The binder covers a largely hydrophobic surface, edged with charged side chains, where a helix, neighbouring strands and loops meet on a DUF2922 domain-containing protein from Eubacteriales. All structures and binding effects described here are computed predictions, not measurements.

Target sequence: MKEKRLLMTFKNTLGNSFTITVDNPREDLQEQEIIDAMNLIKDKNIFQPKGYDIAQCVSAKVVDSTTTEYDLEV

Starting antibody Fv: VH: QVQLVQSGAEVKKPGASVKVSCKAFGYTFTSHRMHWVRQAPGQGLEWVGWISPKSGNTNYAQKFQGRVTMTRDTSISTAYMELSRLRSDDTAVYYCARMYELLLGIPYFDYWGQGTMVTVSS VL: DIQMTQSPSSVSASVGDRVTIACRASQSIIFPPNWYQQRPGKAPQLLIYALDNLASGVPSRFSGSGSGTDFTLTINSLQPEDFATYYCQQYLGGRVTFGGGTKLEIK

The predicted pose of the binder on its target:
């Protein structure tokens, strides 16, 4: 089973890190789209992680995982 | 210019199935997810689900799991929504809506089809 | 799933009035909400995206704002073409939720 997740890491004004996960990201997602999305979340300032404003977009990664299940019952 | 053109109105009996089409014009069909949203007479908008025309992957609202199937034909730029085991409360206008994604998985619907009325009556 | 509660469900107003429409999320939302306008007998149309961005061709009398769970659509100086139903919309985890709608009628 293939699963993709986009992980976007921010820091709030106290320097605490937090990560937002987007399930099922688009397969052709480009770097600039991720940058634009992170800046939109920061600049719109509608979400305050741990009660403080988002101060910095830190990093992003796409995690592509494949789960192979082995049925050991005969 | 971007346009979504849906199939015509349908009258069905309870227990039947309906398949609504949505043909896309004026953009690369595989570049945007297609969503389906319905509206019962006098009621609000209800999200049904989406399909990725590129991959064929789907995501359905829990209420419709097991009754809805979304497909597409990329050769004719057309998305389909099929709803089975129809009930009278499935009577609604069904819209296709193109998702313009600023961020993958954050939709806003910039273009909508004209709607397809599906009436379920005995 | 996040529920979006709109209020009021309907409002009667005159041309030139200022109207505010509220949309409350059942929990704090991360991604900025969108607003749609639906004129009678027509499909919905995008009005505001990502909290406060006007869609193409939308006049500046429309504005959006909010944070946390509380969001508003404001119409300054109503025009005859503004009498319609308005919906807020959020997205989380691959799922979409609309508010129940607010019908704006001419007085």
């Amino acid at each position: 089973m293939k699963e993709k997740r986009l992980l976007m890491t921010f820091k709030n004004t106290l320097g605490n890190s937090f990560t937002i996960t987007v399930d099922n990201p688009r397969e052709d997602l480009q770097e600039q789209e991720i940058i634009d999305a992170m800046n939109l979340i920061k600049d719109k300032n509608i979400f305050q992680p741990k009660g403080y404003d988002i101060a910095q977009c830190v990093s992003a990664k796409v995690v592509d995982s494949t789960t192979t299940e082995y049925d050991l019952e005969v | 210019q971007v346009q979504l053109v849906q199939s015509g109105a349908e009258v069905k009996k309870p227990g039947a199935s309906v398949k609504v089409s949505c043909k896309a014009f004026g953009y690369t069909f595989t570049s945007h997810r297609m969503h389906w949203v319905r509206q019962a007479p006098g009621q609000g908008l209800e999200w049904v689900g989406w399909i990725s025309p590129k991959s064929g992957n789907t995501n359905y609202a829990q209420k419709f799991q097991g009754r809805v199937t979304m497909t597409r034909d990329t050769s004719i730029s057309t998305a389909y929504m099929e709803l089975s085991r129809l009930r009278s409360d499935d009577t609604a206008v069904y819209y296709c809506a193109r998702m313009y994604e600023l961020l993958l998985g954050i939709p806003y619907f910039d273009y909508w089809g004209q709607g397809t009325m599906v009436t379920v009556s005995s | 799933d996040i529920q979006m509660t709109q209020s009021p469900s309907s409002v009667s107003a005159s041309v030139g009035d200022r109207v505010t429409i509220a949309c409350r999320a059942s929990q704090s939302i991360i991604f900025p909400p969108n607003w749609y306008q639906q004129r009678p007998g027509k499909a919905p149309q995008l009005l505001i995206y990502a909290l406060d961005n006007l869609a193409s061709g939308v006049p500046s009398r429309f504005s959006g704002s909010g944070s946390g769970t509380d969001f508003t659509l404001t119409i300054n100086s109503l025009q005859p073409e503004d009498f319609a139903t308005y919906y807020c919309q959020q997205y989380l985890g691959g799922r979409v939720t609309f508010g129940g709608g607010t019908k704006l009628e001419i007085k």

Numbering runs sequentially along each chain rather than following an antibody scheme. In the starting model, light CDR1 lies against the hydrophobic patch around target Ile41, light CDR2 gathers around target Lys44, and the heavy chain meets the loop carrying target Asn24 and Arg26. Each candidate is built from and compared with the parent sequence, meaning the best design at that point.

## Candidate 1

The replacements are light Ile29Ala + Ile30Asp + Ala50Val. Light Ile29 grazes target Ile46 and Phe47, light Ile30 rests against target Ile20, Ile41 and Phe47, and the backbone of light Ala50 hydrogen-bonds to target Lys44.

The predicted call is worse, so the parent stays. No reliable pose emerges. Putting a carboxylate among hydrophobic side chains is a plausible cost, though its effect cannot be separated from the other two.

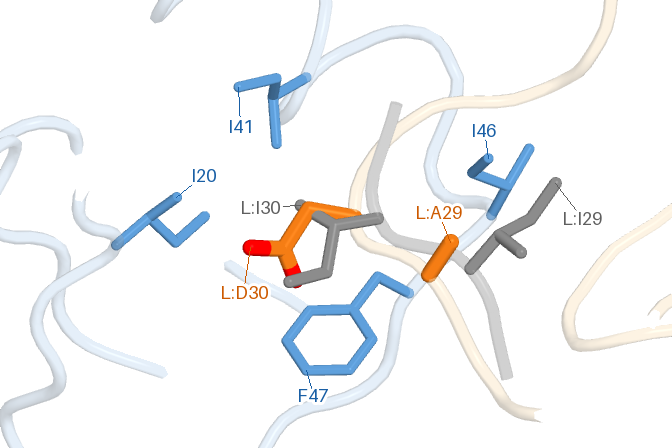
Light Ile30Asp and Ile29Ala laid onto the parent pose near target Ile20, Ile41, Ile46 and Phe47, with old side chains gray, new ones orange and target residues blue. Dashes in these pictures mark polar contacts in a single prediction; the text goes by what most predictions agree on, which may be fewer bonds.

## Candidate 2

Next is heavy Leu102Asn + light Pro32Tyr. The leucine only brushes target Glu33, while the proline nestles against target Leu40, Lys44 and Ile46.

This pair is predicted to weaken binding to the target, and the binder cannot be placed with confidence. Tyrosine may be too large for the proline's niche, and it also removes a restraint on the loop backbone.

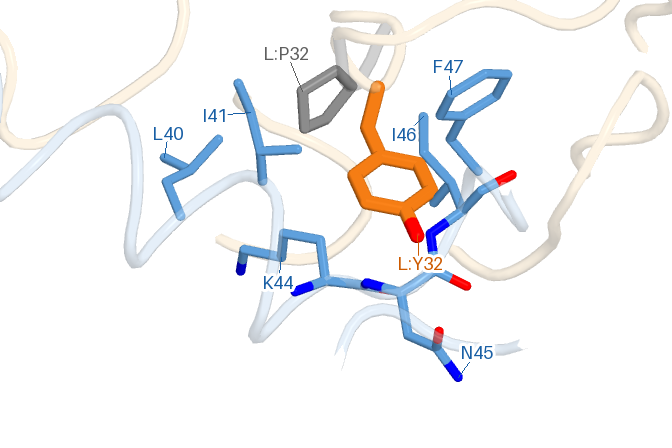
Light Pro32Tyr overlaid on the parent pose, near target Leu40, Lys44 and Ile46.

## Candidate 3

Light Leu51Trp + Asn53Val alters CDR2, where the leucine leans on target Ile46 and the asparagine hydrogen-bonds to target Lys44.

The expected effect on affinity is detrimental. The new contacts are uncertain, but a valine side chain cannot accept a hydrogen bond from lysine, and tryptophan may crowd the space beside target Ile46.

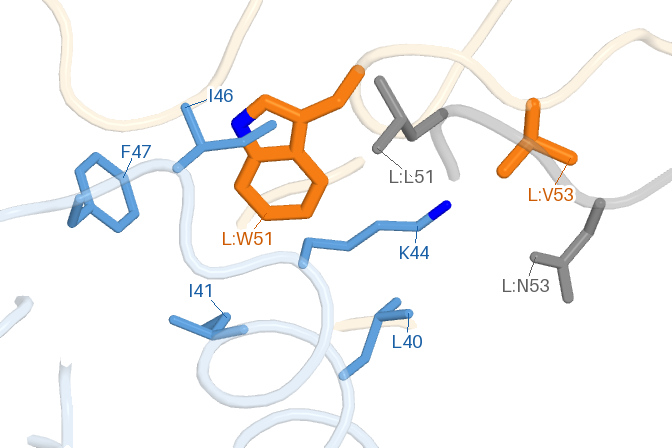
Light Leu51Trp and Asn53Val, with target Lys44, Ile46 and their neighbours.

## Candidate 4

This candidate combines heavy Glu101Asp + light Ile30Leu + light Ala50Asp. The glutamate forms a salt bridge with target Arg26, the isoleucine sits on target Ile20, Ile41 and Phe47, and the alanine's backbone bonds to target Lys44.

In the prediction, the change seems to hurt, and it yields no dependable geometry. Two replacements look conservative, yet aspartate has less reach than glutamate and leucine branches differently from isoleucine. Either could matter, as could the new charge at light position 50.

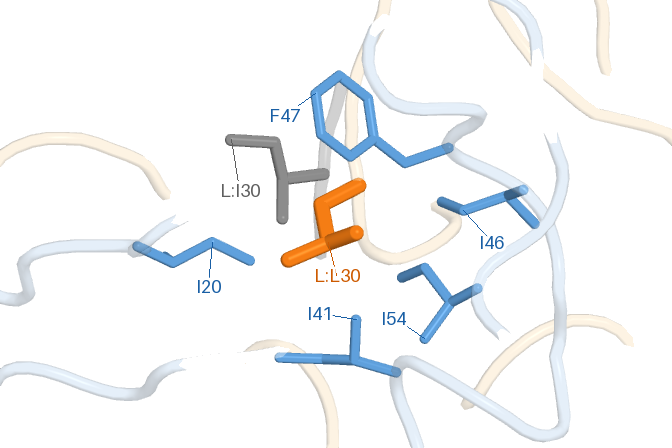
Light Ile30Leu superimposed on the parent pose, near target Ile20, Ile41 and Phe47.

## Candidate 5

Heavy Pro107Tyr replaces a CDR3 residue that has no consistent contact with the target.

The computed call is worse, with no trustworthy pose. Contacts do not explain this result, although an indirect effect on loop shape is possible.

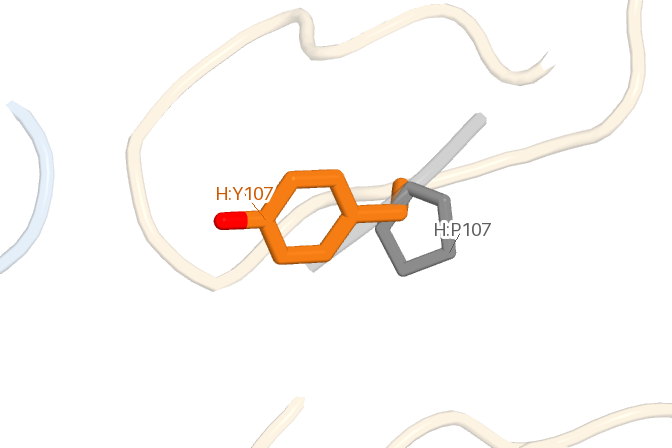
Heavy Pro107Tyr, with no target residue near enough to draw.

## Candidate 6

Heavy Asn57Arg + Glu101Arg introduces two positive charges. The asparagine just reaches target Glu27, and the glutamate pairs with target Arg26.

The two arginines are modelled as weakening binding. Their placement is unresolved, but the likely difficulty is that heavy position 101 now carries the same charge as its former partner.

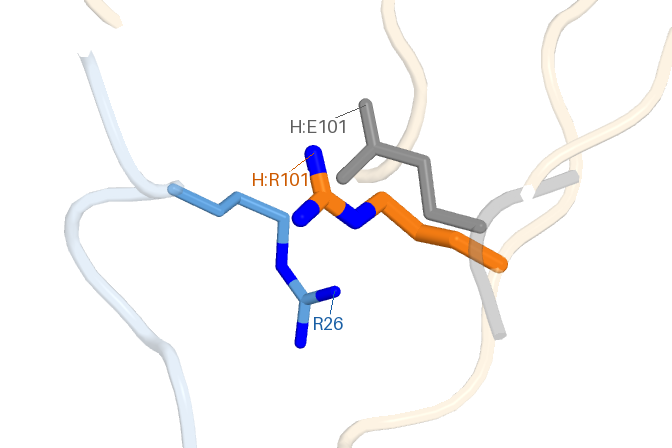
Heavy Glu101Arg laid onto the parent pose beside target Arg26.

## Candidate 7

Light Pro32Val changes only the CDR1 proline lying against target Leu40, Lys44 and Ile46.

The predicted effect on affinity is detrimental, and no clear binding arrangement appears. Valine is hydrophobic and close to proline in size, which suggests that the ring's shape or backbone restraint matters here. That reading also fits the tyrosine in candidate 2.

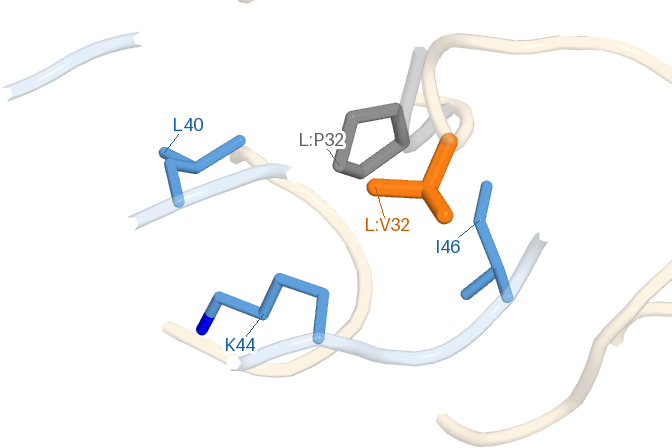
Light Pro32Val overlaid on the parent pose, with target Leu40, Lys44 and Ile46.

## Candidate 8

The set is heavy Ser52Asp + light Phe31Tyr + light Asp52Tyr. The serine skims target Glu27, the phenylalanine fits against target Met8, Val22 and Ile41, and the light-chain aspartate makes a salt bridge with target Lys44.

The combination seems to hurt predicted binding, leaving the starting design as parent. Without a firm pose, all three are suspects: an acid near another acid, a hydroxyl in a hydrophobic patch, and a lost charge partner for the lysine.

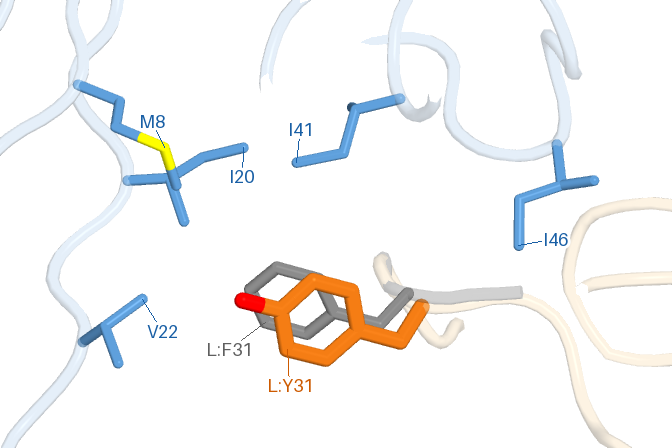
Light Phe31Tyr placed on the parent pose, near target Met8, Val22 and Ile41.

## Candidate 9

Here the replacements are heavy Leu103Tyr + heavy Leu104Pro + light Asn53Asp. Heavy Leu103 makes marginal contact with target Ala37, heavy Leu104 rests on target Leu29, and light Asn53 hydrogen-bonds to target Lys44.

The predicted call is far better, and this becomes the parent sequence. Heavy Tyr103 lies along the target helix at Asp36, Ala37 and Leu40, heavy Pro104 meets target Leu6, Leu29 and Glu33, and light Asp53 forms a salt bridge with target Lys44.

Broader packing and the added charge pair probably outweigh two losses, the hydrogen bond from heavy Ser55 to target Glu27 and the salt bridge from heavy Glu101 to target Arg26. No single replacement can take the credit.

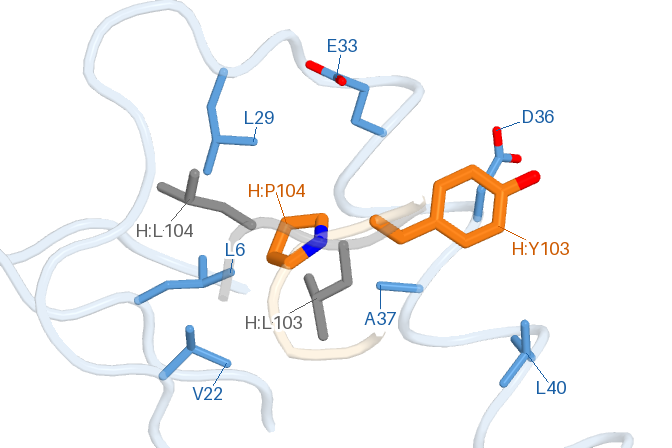
Heavy Leu104Pro and Leu103Tyr, with target Leu6, Leu29, Glu33, Asp36, Ala37 and Leu40.

## Candidate 10

Light Phe31His + Asp52Tyr + Asp53Tyr spans two loops. The phenylalanine now contacts target Ile20, Val22 and Ile41, and both aspartates pair with target Lys44.

These replacements are predicted to weaken binding greatly, and the pose is uncertain. Neutral tyrosines cannot keep the salt bridges, and the more polar histidine is probably a poorer match for the hydrophobic patch.

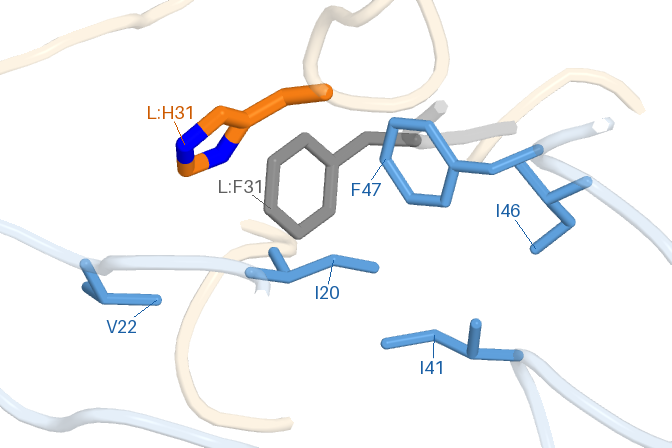
Light Phe31His, near target Ile20, Val22 and Ile41.

## Candidate 11

This one is heavy Pro104Trp + light Ser28Met + light Asp52Glu. The proline sits among target Leu6, Leu29 and Glu33, the serine lies against target Phe47, and the aspartate pairs with target Lys44.

The expected effect on affinity is strongly detrimental, with no convincing placement of the binder. Tryptophan may not fit the proline's space, although the longer light-chain side chains could contribute too.

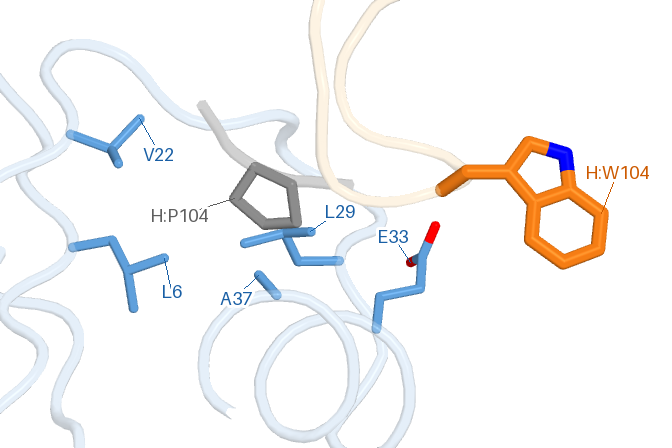
Heavy Pro104Trp laid onto the parent pose, near target Leu6, Leu29 and Glu33.

## Candidate 12

Light Ile29Tyr replaces a residue that only grazes target Ile46 and Phe47.

The change seems to hurt badly in the prediction. The tyrosine still brushes target Phe47, and heavy Glu101 gains packing against target Arg26, so the contacts do not account for the drop. The isoleucine may instead help support the shape of light CDR1.

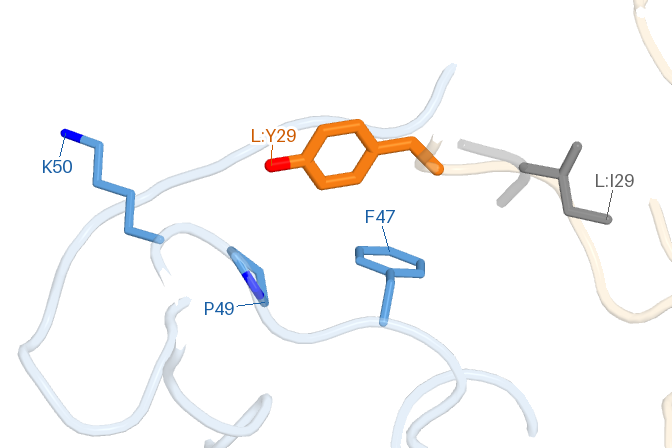
Light Ile29Tyr with the parent laid onto the new pose, near target Phe47, Pro49 and Lys50.

## Candidate 13

Light Ile30Pro changes the adjacent residue, which in this parent rests on target Ile20 and Phe47.

The computed call is better, and the proline is carried forward. It touches the same two target residues, while heavy Trp50 gains contact with target Asn24. Proline may hold the loop in a suitable shape while preserving the hydrophobic contact.

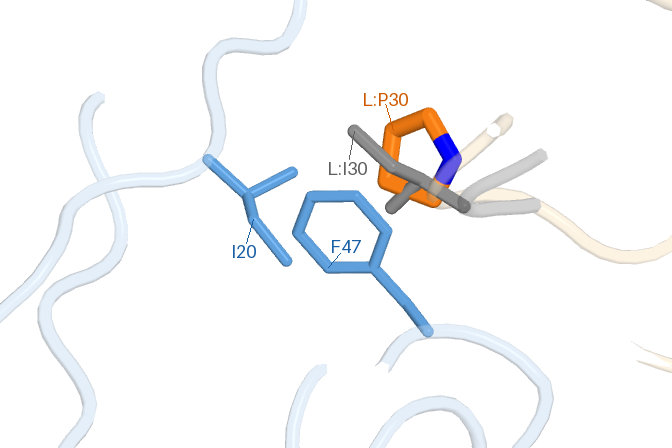
Light Ile30Pro beside target Ile20 and Phe47.

## Candidate 14

Heavy Pro107Tyr + light Pro33Leu exchanges two prolines. The heavy one has no persistent target contact, and the light one just reaches target Ile46.

The pair is predicted to strengthen binding, and both join the parent sequence. Heavy Tyr107 lightly touches target Val22 and Asp23, light Leu33 makes no steady contact, and light Phe71 loses its packing against target Ile46.

These contacts hardly explain the gain. Heavy Pro107Tyr alone fares worse in candidate 5, so the difference presumably comes from light Pro33Leu, the intervening replacements, or both.

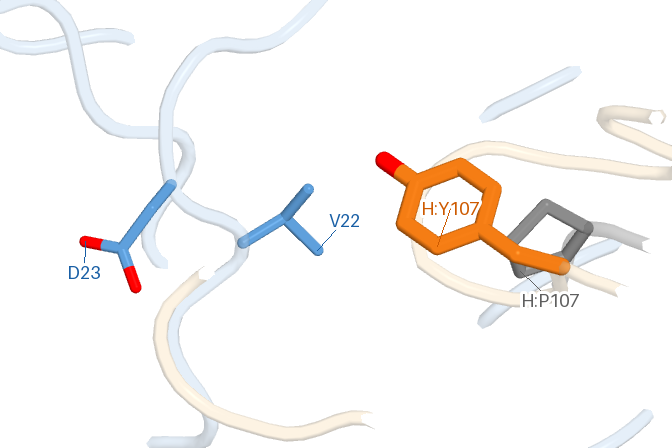
Heavy Pro107Tyr beside target Val22 and Asp23.

## Candidate 15

The replacements are heavy Ile106Trp + light Ile29Leu + light Pro30Trp. Heavy Ile106 lies on target Leu40 and Ile41, light Ile29 skims target Ile46 and Phe47, and light Pro30 meets target Ile20 and Phe47.

The modelled effect on affinity is detrimental, so the parent stays. All three positions keep their partners. Heavy Trp106 adds packing with target Ala37 and Lys44 and a hydrogen bond to that alanine's backbone, while light Trp30 adds target Thr21.

Elsewhere, heavy Pro104 trades target Ile34 for Ala37, and light Pro32 loses target Leu40. The large rings may gain their contacts at the expense of the surrounding fit.

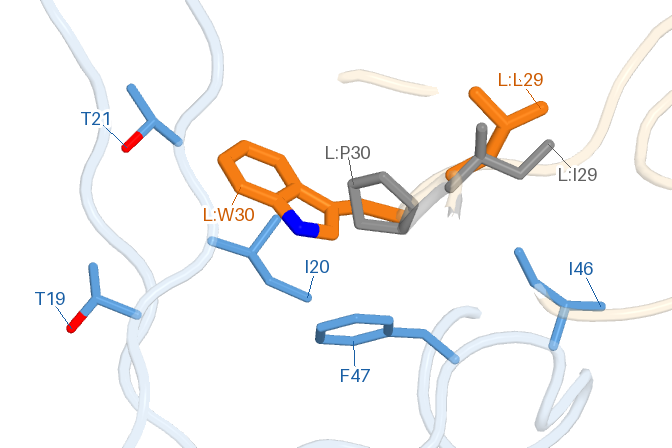
Light Pro30Trp and Ile29Leu, near target Ile20, Thr21, Ile46 and Phe47.

## Candidate 16

This candidate is heavy Glu101Arg + light Ser28Ile. In the current parent, the glutamate lies against target Arg26 and again forms a salt bridge with it, while the serine contacts target Phe47.

The change seems to hurt predicted binding severely and is not kept. Light Ile28 retains the contact with target Phe47. Heavy Arg101 finds a salt bridge with target Glu33 but remains against the positively charged target Arg26.

Heavy Pro104 gains contact with target Val22 and light Ser67 bonds to target Gln48, whereas heavy Arg33 loses its bond to the backbone of target Asn24 and light Pro32 loses target Leu40. Charge repulsion is a likely cause and fits candidate 6, though neither candidate isolates it.

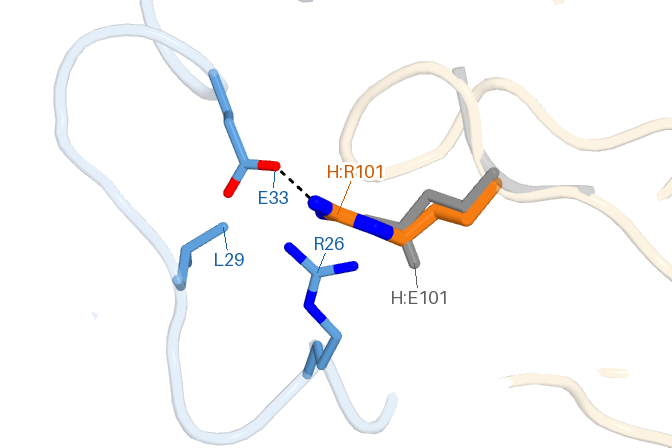
Heavy Glu101Arg with target Arg26, Leu29 and Glu33.

## What the predictions favor

The best design overall is candidate 14, predicted to bind far better than the start. It carries heavy Leu103Tyr + Leu104Pro + Pro107Tyr and light Ile30Pro + Pro33Leu + Asn53Asp.

Final sequence: VH: QVQLVQSGAEVKKPGASVKVSCKAFGYTFTSHRMHWVRQAPGQGLEWVGWISPKSGNTNYAQKFQGRVTMTRDTSISTAYMELSRLRSDDTAVYYCARMYELYPGIYYFDYWGQGTMVTVSS VL: DIQMTQSPSSVSASVGDRVTIACRASQSIPFPLNWYQQRPGKAPQLLIYALDDLASGVPSRFSGSGSGTDFTLTINSLQPEDFATYYCQQYLGGRVTFGGGTKLEIK

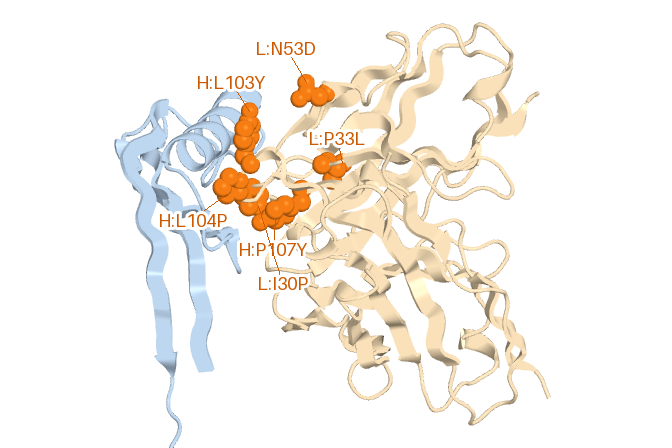
The whole final complex, with the target pale blue, the binder pale orange and side chains that differ from the start as orange spheres.

The predictions favor closely fitted hydrophobic side chains at the centre of the site. Light Pro30, Phe31 and Pro32 cover the patch that includes target Ile20, Val22, Ile41, Ile46 and Phe47. Along the target helix, the preferred heavy CDR3 combination is an aromatic Tyr103, a compact Pro104 and an aliphatic Ile106. Light Leu51 and framework Ser67 also lie against target Ile46, whose backbone bonds to that of light Gly68.

At the edges, the models favor acids facing the target's basic residues: light Asp52 and Asp53 at target Lys44, and heavy Glu101 at target Arg26. Hydrogen bonds from the light Ala50 backbone to target Lys44 and from heavy Arg33 to the target Asn24 backbone complete the rim.

The clearest replacements to avoid are light Ile29Tyr and Pro32Val, each unfavorable on its own. With less certainty, the combined replacements argue against arginine at heavy 101, tryptophan at heavy 104 or 106 or light 30 or 51, more polar residues at light 30 and 31, and removing the acids around target Lys44.